The starting design was a 120-residue nanobody directed against an acyl carrier protein from Actinomycetes.

Target sequence: MASIPQLGALEIAPLARDAWTEVLGHDRFTDQDFFFSVGGNSLAAIRLMRLLGGQLGVRLPVRMLFEQQSVELLAETAAAHLRELAVEDGAEPSQVQEEQAR

Starting nanobody: EVQLVESGGGLVQPGGSLRLSCAASGFTFEILLMAWFRQAPGKEREFVAESVTEDYTDYGASVVGRFTMSRDDSKNTVYLQMNSLRAEDTAVYYCAAYVLVSPNRVSEYWGQGTLVTVSS

A model of the two together, with the target as the first chain:
Amino acid sequence: MASIPQLGALEIAPLARDAWTEVLGHDRFTDQDFFFSVGGNSLAAIRLMRLLGGQLGVRLPVRMLFEQQSVELLAETAAAHLRELAVEDGAEPSQVQEEQAR
Amino acid sequence: EVQLVESGGGLVQPGGSLRLSCAASGFTFEILLMAWFRQAPGKEREFVAESVTEDYTDYGASVVGRFTMSRDDSKNTVYLQMNSLRAEDTAVYYCAAYVLVSPNRVSEYWGQGTLVTVSS
């Protein structure tokens, strides 16, 4: 079982907002703004999804941001992704990623 | 307008290999991400692989270790090398791209698909 509690979109949104701020280097956006409209680029998208995934204890595909380009949409989709992984949690000891502070 | 053209599909025996190509053209700024998806009859479209840079490629669980995505940026082309093919890999394979179409707008484009059949 994953060591992170099952989080919904409401709990993930502030984590995503903080990750956006870190990666973009500013906080001049709303939860409805699109990442690429407020200074995002492909390399920033990679860093963002690695940072958020690390906080959630899972791997997040980068295309998720391209498909769900705002904080609120990303949080909803990340929550759905965690639920999907929880269905698989009894079989995959290699799901945990250790890329940042580790 | 942005166009994506897949090629390389065909009939192959189980255990065989096939290489798909997707050439992109008609974009003004840049391609931010390219991906492969597939759709078998009666099933939903399934993620296969994505590439953002030469250092970032990701794969669907059903194909990891067997498929390799690569790119030739001089031709704006991505490839999908498919090894150890199985009957379950039979599908129409689609190329997709997320393209910067103006300084702050990203749009999604799809190719027409190429059929891969894995059968004895």
């Amino acid at each position: 079982m994953a060591s992170i509690p099952q989080l919904g979109a409401l709990e993930i949104a502030p984590l995503a907002r903080d990750a956006w701020t870190e990666v973009l280097g500013h906080d001049r956006f709303t939860d409805q703004d699109f990442f690429f409209s407020v200074g995002g680029n492909s390399l920033a998208a990679i860093r963002l999804m690695r940072l958020l995934g690390g906080q959630l204890g899972v791997r997040l595909p980068v295309r998720m941001l391209f498909e769900q380009q705002s904080v609120e949409l990303l949080a909803e989709t990340a929550a759905a992704h965690l639920r999907e992984l929880a269905v698989e949690d009894g079989a995959e000891p290699s799901q945990v990623q250790e890329e940042q502070a580790r | 307008e942005v166009q994506l053209v897949e090629s390389g599909g065909g009939l192959v025996q189980p255990g065989g290999s096939l290489r798909l190509s997707c050439a992109a053209s008609g974009f003004t700024f840049e391609i931010l991400l390219m991906a492969w998806f597939r759709q078998a009859p009666g099933k939903e479209r399934e993620f296969v692989a994505e590439s953002v840079t030469e250092d970032y490629t990701d794969y669907g669980a059903s194909v990891v270790g067997r498929f390799t995505m690569s790119r030739d940026d001089s031709k704006n082309t991505v490839y999908l090398q498919m090894n150890s093919l199985r009957a379950e890999d039979t599908a129409v394979y689609y190329c997709a791209a997320y393209v910067l179409v103006s300084p702050n707008r990203v749009s999604e484009y799809w190719g027409q698909g190429t059929l891969v059949t894995v059968s004895s």

Residues are numbered sequentially along each chain, not by an antibody scheme. Nothing was measured in a laboratory: every structure was predicted, and each effect was judged from the computed interface.

The nanobody sat against a largely helical face of the target. In CDR1, L32 lay against target F36 and F66 and made a backbone hydrogen bond to S42, while L33 touched V62, R63 and F66. In CDR2, V52 and Y56 covered target I46 and V62, with V52 also reaching S42, and D58 formed a salt bridge with R59. Binder E50 paired with the charge of target R63, which also met framework F47, and both E50 and Y56 hydrogen-bonded to the target backbone. From CDR3, Y98 rested on target F66 and E67, N104 on S37, and V106 on F36.

The first trial, V52Q+Y98H, ranked far worse than the starting design. The variant could not be placed reliably on the target, so its contacts are unknown. Binder V52 had faced target I46 and V62, and Y98 had faced F66. Putting more polar side chains against both greasy patches may have been costly, though the two effects cannot be separated.

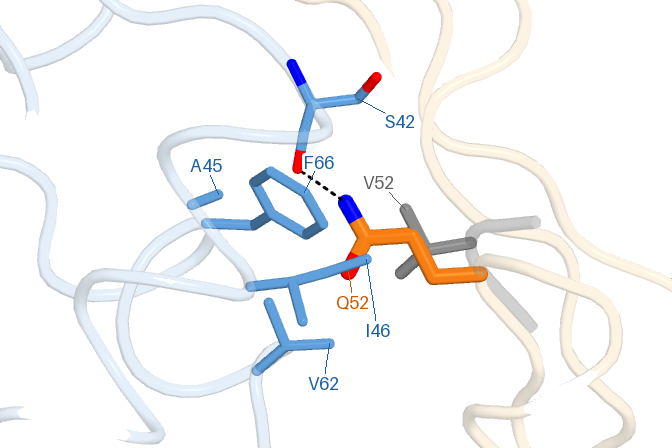
V52Q near target S42, I46, V62 and F66, with the old side chain in gray, the new one in orange and target residues in blue. In every panel, a dashed line is a polar contact in that particular model; the text follows the consensus of the predictions, so the two can differ.

With Y56S in CDR2, predicted binding was weaker. The tyrosine had covered target I46 and V62 and hydrogen-bonded to the V62 backbone, whereas serine only grazed I46 and R50. Binder L32 and V52 also let go of target S42. Serine keeps a hydroxyl, but apparently lacked the reach and surface that the ring supplied.

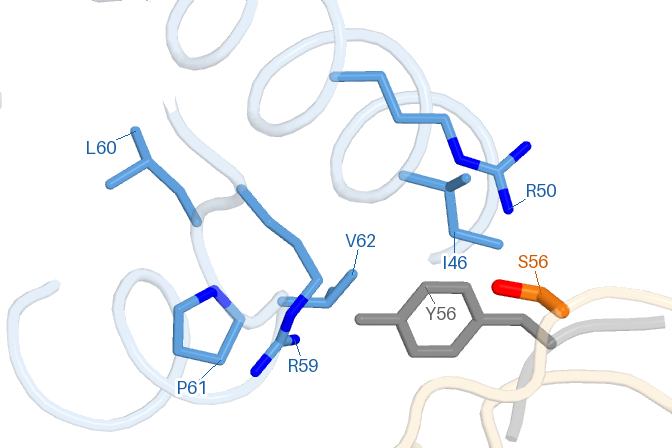
Y56S beside target I46, R50, P61 and V62.

E108T, in CDR3, scored above the starting design and became the current lead. Neither side chain touched the target consistently, so the effect was probably indirect. Elsewhere in the loop, L100 settled against target F36 and the P103 backbone hydrogen-bonded to S37. The backbone bond from N104 to target S37 disappeared, as did the contacts of L32 and V52 with S42. A residue outside the interface may thus influence how its loop presents other residues.

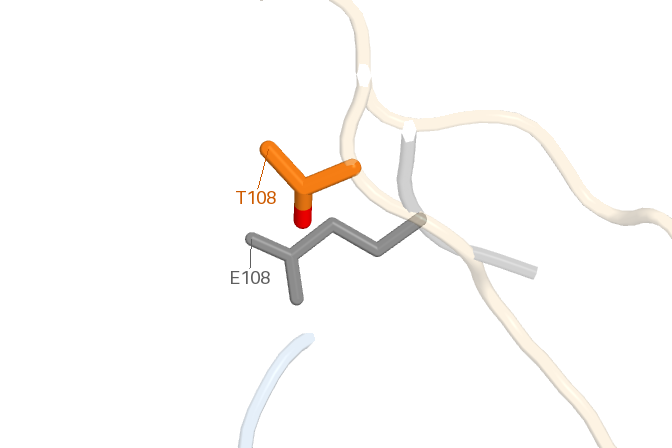
E108T, with no target residue close enough to be drawn.

On this new background, Y98G reduced predicted binding. The tyrosine had lain against target F66 and E67 and hydrogen-bonded to E67, while glycine hardly met F66. The binder shifted, regaining its contacts with target S42 but losing those of L100 with F36 and P103 with S37. The ring may have helped seat the whole loop.

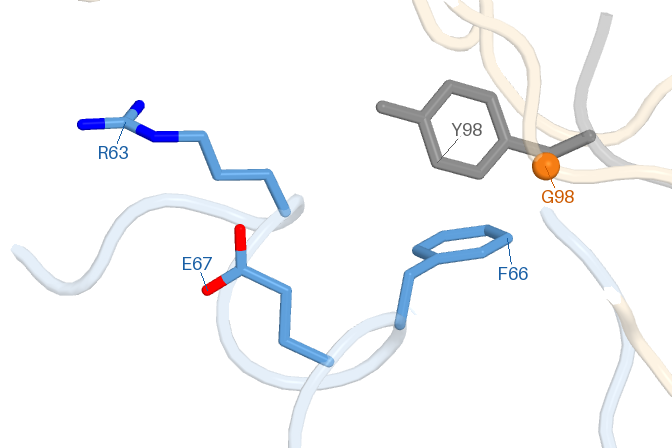
Y98G opposite target R63, F66 and E67.

T53Y left predicted binding essentially unchanged and was not kept. In CDR2, the threonine had only brushed target L43 and I46. Tyrosine made contact with S42, and binder Y98 gained contact with target R63. Extra contact in a model does not necessarily bring a better ranking.

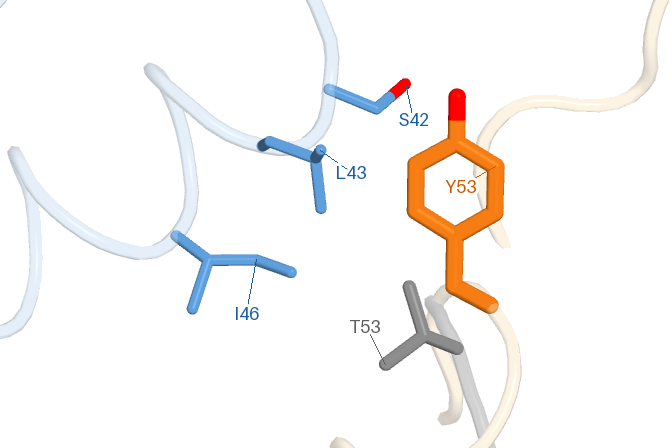
T53Y next to target S42, L43 and I46.

The next trial, L100Y in CDR3, scored below the current lead. Both side chains rested against target F36, and binder E50 even gained a hydrogen bond to the R63 backbone. The contacts do not explain the decline, but an aromatic partner for F36 offered no advantage here.

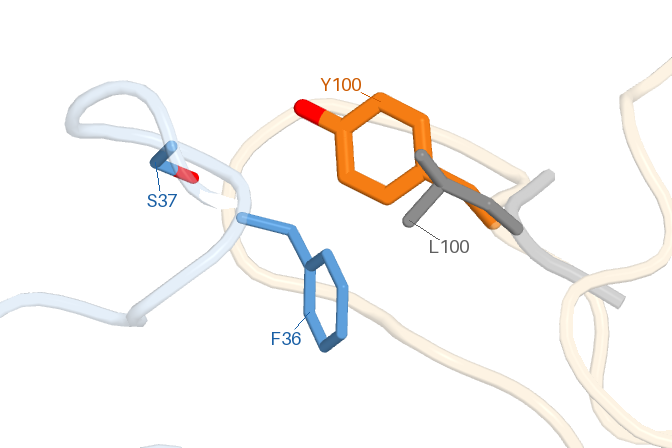
L100Y alongside target F36 and S37.

V52Q+V106H made predicted binding much weaker. Binder Q52 touched target S42 and I46 but gave up V62. In CDR3, H106 exchanged the valine's contact with target F36 for one with F66, including a hydrogen bond to its backbone, and stayed against Q69. Binder L100 lost F36 as well, and P103 lost its bonds to S37. Both variants containing V52Q had fared badly, which casts suspicion on glutamine there, although it was never tried alone.

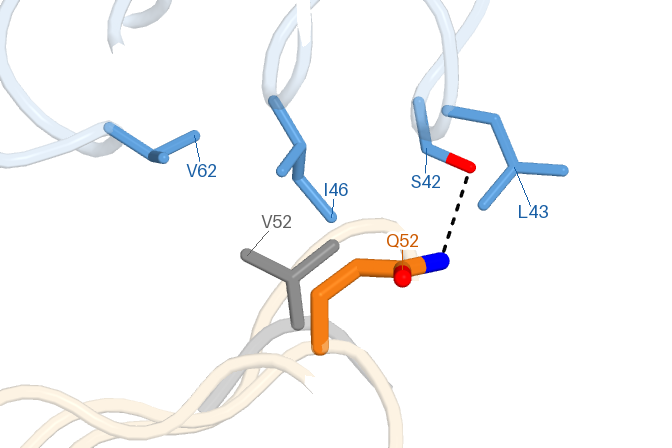
V52Q among target S42, L43, I46 and V62.

Predicted binding improved with D58Y, which joined E108T in the current lead. The CDR2 aspartate had formed a salt bridge with target R59. Tyrosine gave that up, but hydrogen-bonded to the R59 backbone and spread across R59, L60, P61 and Q100, while binder E50 gained contact with P61. An exposed salt bridge competes with water, and a broad ring lying along this target loop was plausibly worth more.

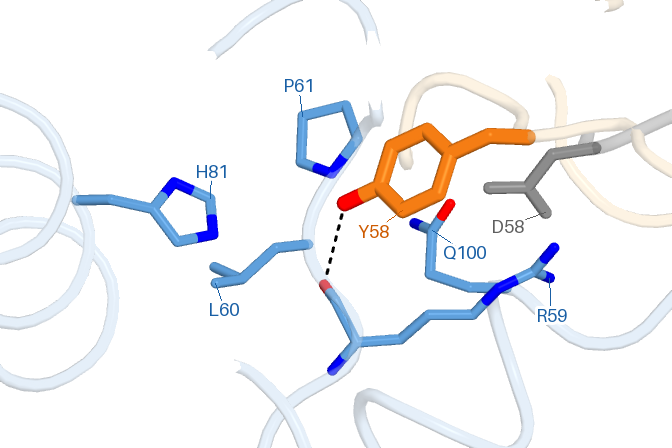
D58Y by target R59, L60, P61 and Q100.

L33Y, in CDR1, ranked far worse than the current lead. Leucine had fitted against target V62, R63 and F66, and tyrosine kept only R63 and F66. Binder E50 moved against V62 and lost its salt bridge with R63, and L100 came away from target F36. The larger ring seems to have been a poor fit that disturbed the nearby charge pair.

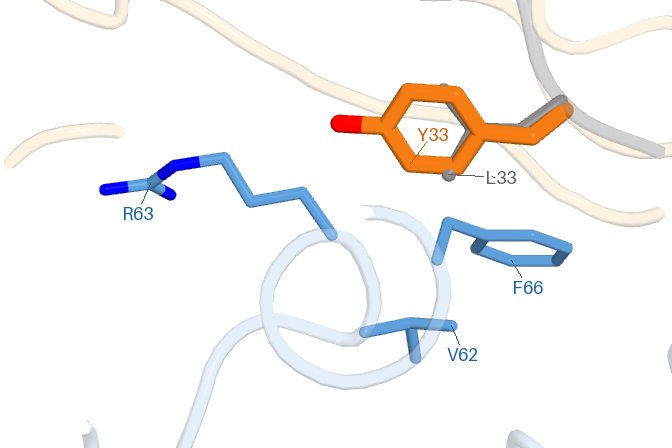
L33Y facing target V62, R63 and F66.

When Y58H was tried, predicted binding was reduced. Histidine still touched target R59 and P61, but lost L60, Q100 and the hydrogen bond to the R59 backbone. A ring alone was apparently not enough, and tyrosine's greater length and terminal hydroxyl probably both mattered.

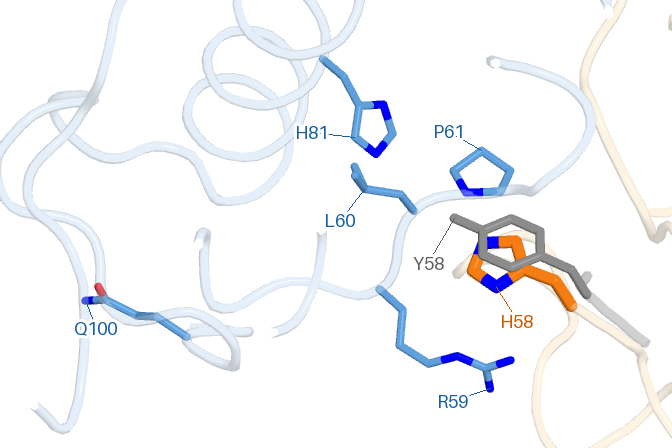
Y58H near target R59, L60, P61 and Q100.

The pair Y59H+L100S also scored below the current lead. In CDR2, Y59 had made a backbone hydrogen bond to target Q100, and in CDR3, L100 had touched F36. Neither replacement kept a steady contact. The salt bridge from binder E50 to target R63 and the bond from Y56 to the V62 backbone were lost too. Either substitution could have been responsible.

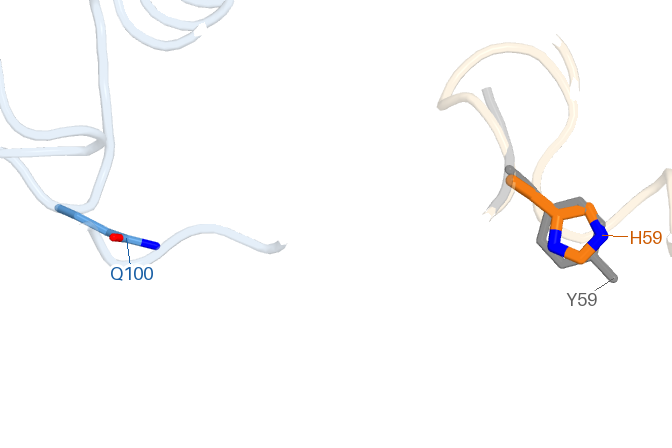
Y59H with target Q100.

For Y58R+P103I, predicted binding was far weaker. Binder R58 kept only P61 of the tyrosine's partners and brought a positive charge close to target R63, a likely source of repulsion. In CDR3, I103 touched target S37 without the backbone hydrogen bonds that proline had made, perhaps because the loop had lost proline's rigidity. Binder E50 also lost contacts along target P61 to R63. Each substitution therefore had a plausible cost.

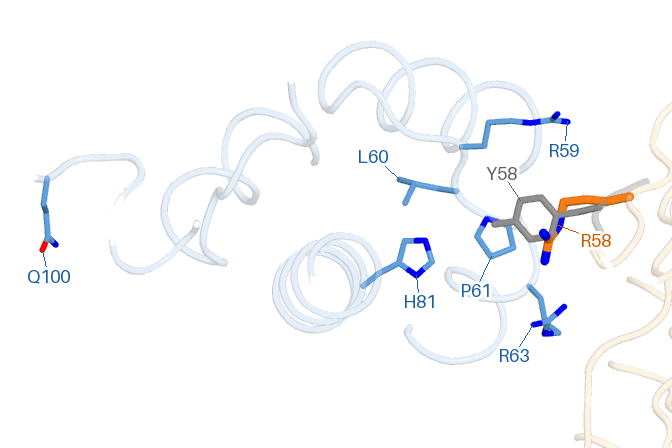
Y58R close to target R59, P61 and R63.

L33H+Y56R ranked far worse, and the prediction yielded no dependable binding arrangement. Binder L33 and Y56 had both bordered target V62, with L33 also on F66 and Y56 on I46. Polar or charged replacements probably suited that hydrophobic surface poorly, and R56 would have been near target arginines, but neither can be singled out.

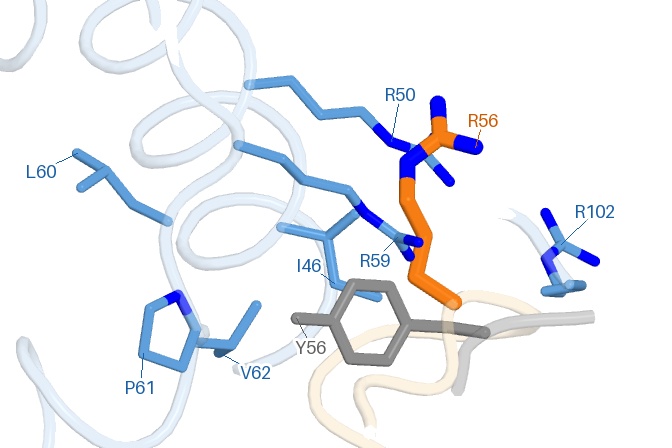
Y56R, with the variant laid onto the earlier design's pose, near target I46, R50, R59 and V62.

Y98V sharply reduced predicted binding. Valine kept contact with target F66 but neither touched nor hydrogen-bonded to E67, and binder P103 lost its bond to the S37 backbone. Taken with Y98G, this suggests that the position needed more than a hydrophobic group. Tyrosine could cover F66 and also reach E67 with a polar tip.

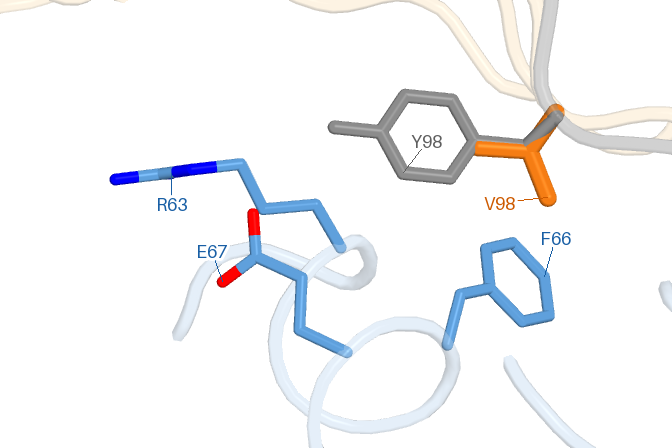
Y98V beside target R63, F66 and E67.

The trial of L33R+D55N scored far below the current lead, and the position of the binder was too uncertain to read contacts. In CDR2, D55 had only skimmed target R102, whereas L33 had been central. An arginine there would face hydrophobic target V62 and F66 and the like charge of R63. That makes L33R the likelier cause, though it was not isolated.

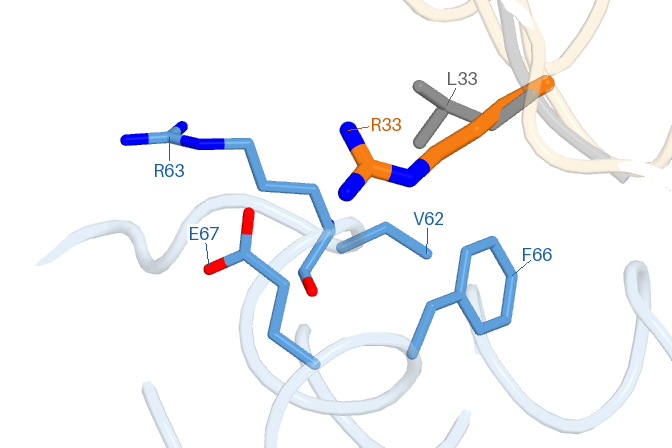
L33R, with the variant superimposed on the earlier design's pose, by target V62, R63, F66 and E67.

With L32E+T57Q, predicted binding was stronger, and both substitutions entered the current lead. In CDR1, E32 kept the leucine's contact with target F66 but not with F36. In CDR2, Q57 preserved the backbone hydrogen bond that threonine had made to target R59. Binder V106 gained contact with F66. These small changes do not clearly account for the gain, and neither substitution can be credited alone.

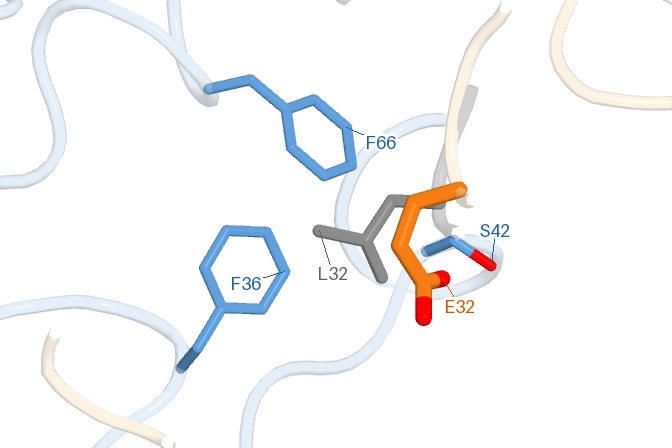
L32E near target F36, S42 and F66.

L33R+V106I ranked far worse than this updated lead and gave no trustworthy placement on the target. Binder L33 had been against target V62, R63 and F66, and V106 against F66 and Q69. Valine to isoleucine adds just one carbon, and L33R had now produced the same result with different partners, which again points toward the arginine without proving it.

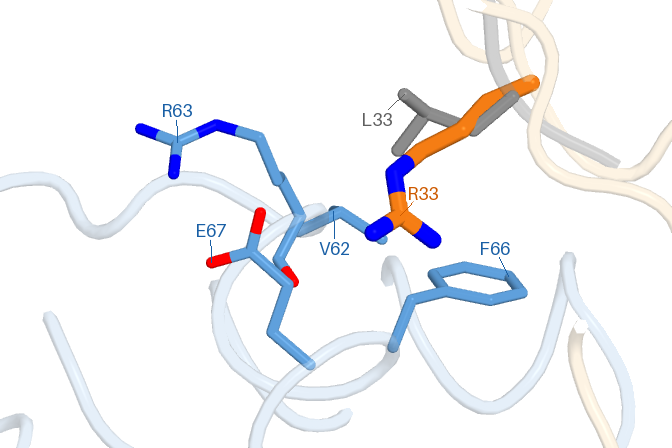
L33R, with the variant overlaid on the earlier design's pose, opposite target V62, R63, F66 and E67.

Y59R scored about level with the current lead and was not adopted. The tyrosine had touched target Q97 and bonded to it through the binder backbone, whereas arginine made hydrogen bonds with Q100 instead. Binder Y58 and V64 gained contact with target Q100 and E99, respectively, while V106 lost Q69. The target's polar C-terminal tail may be mobile enough to trade partners at little cost.

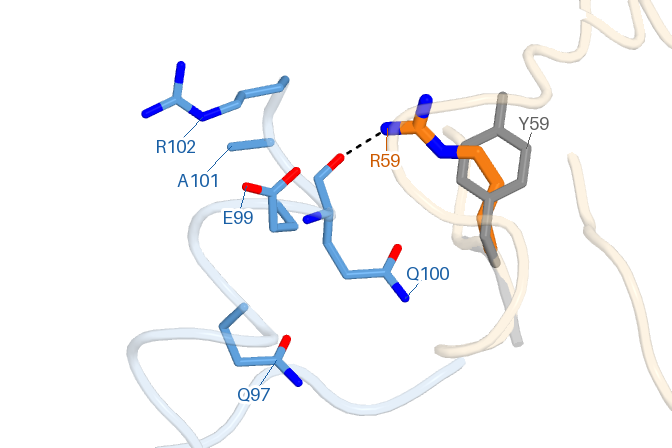
Y59R alongside target Q97, E99, Q100 and R102.

The best design overall carried L32E+T57Q+D58Y+E108T. It ranked far better than the starting design, and its interface was predicted with confidence.

Final nanobody: EVQLVESGGGLVQPGGSLRLSCAASGFTFEIELMAWFRQAPGKEREFVAESVTEDYQYYGASVVGRFTMSRDDSKNTVYLQMNSLRAEDTAVYYCAAYVLVSPNRVSTYWGQGTLVTVSS

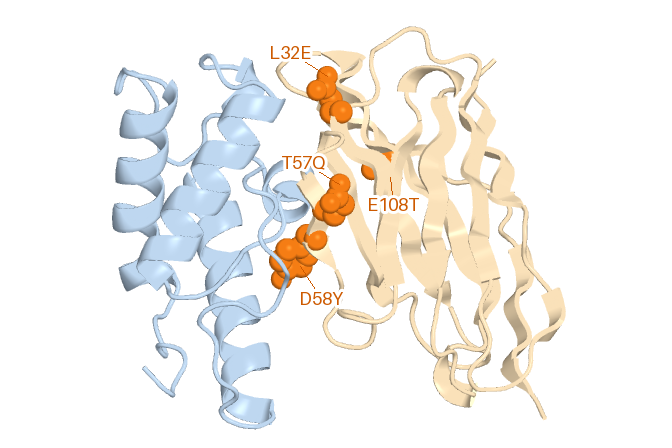
The final complex, with the target in pale blue, the binder in pale orange and the side chains that differ from the start as orange spheres.

For this target, the predictions favor close hydrophobic cover of I46, V62 and F66, surrounded by well-placed polar groups. At the center, they favor leucine at binder position 33 and the acidic E50 paired with target R63, which the framework rings F37 and F47 also touch. Tyrosines at binder positions 56, 58 and 98 each combine broad contact with a hydrogen bond, to the target's V62 backbone, R59 backbone and E67, respectively. Binder V52 adds a small hydrophobic side chain against target I46 and V62, while L100 and P103 hold CDR3 against F36 and S37. Threonine is preferred to glutamate at binder position 108, away from the interface, and E32 with Q57 is favored as a pair. Binder positions 53 and 59 appear to leave some freedom.

The predictions argue against shrinking those three tyrosines or placing tyrosine at binder position 33 or 100. With less certainty, because the evidence came from paired substitutions, they also disfavor polar side chains at binder positions 33 and 52 and positive charge near target R63.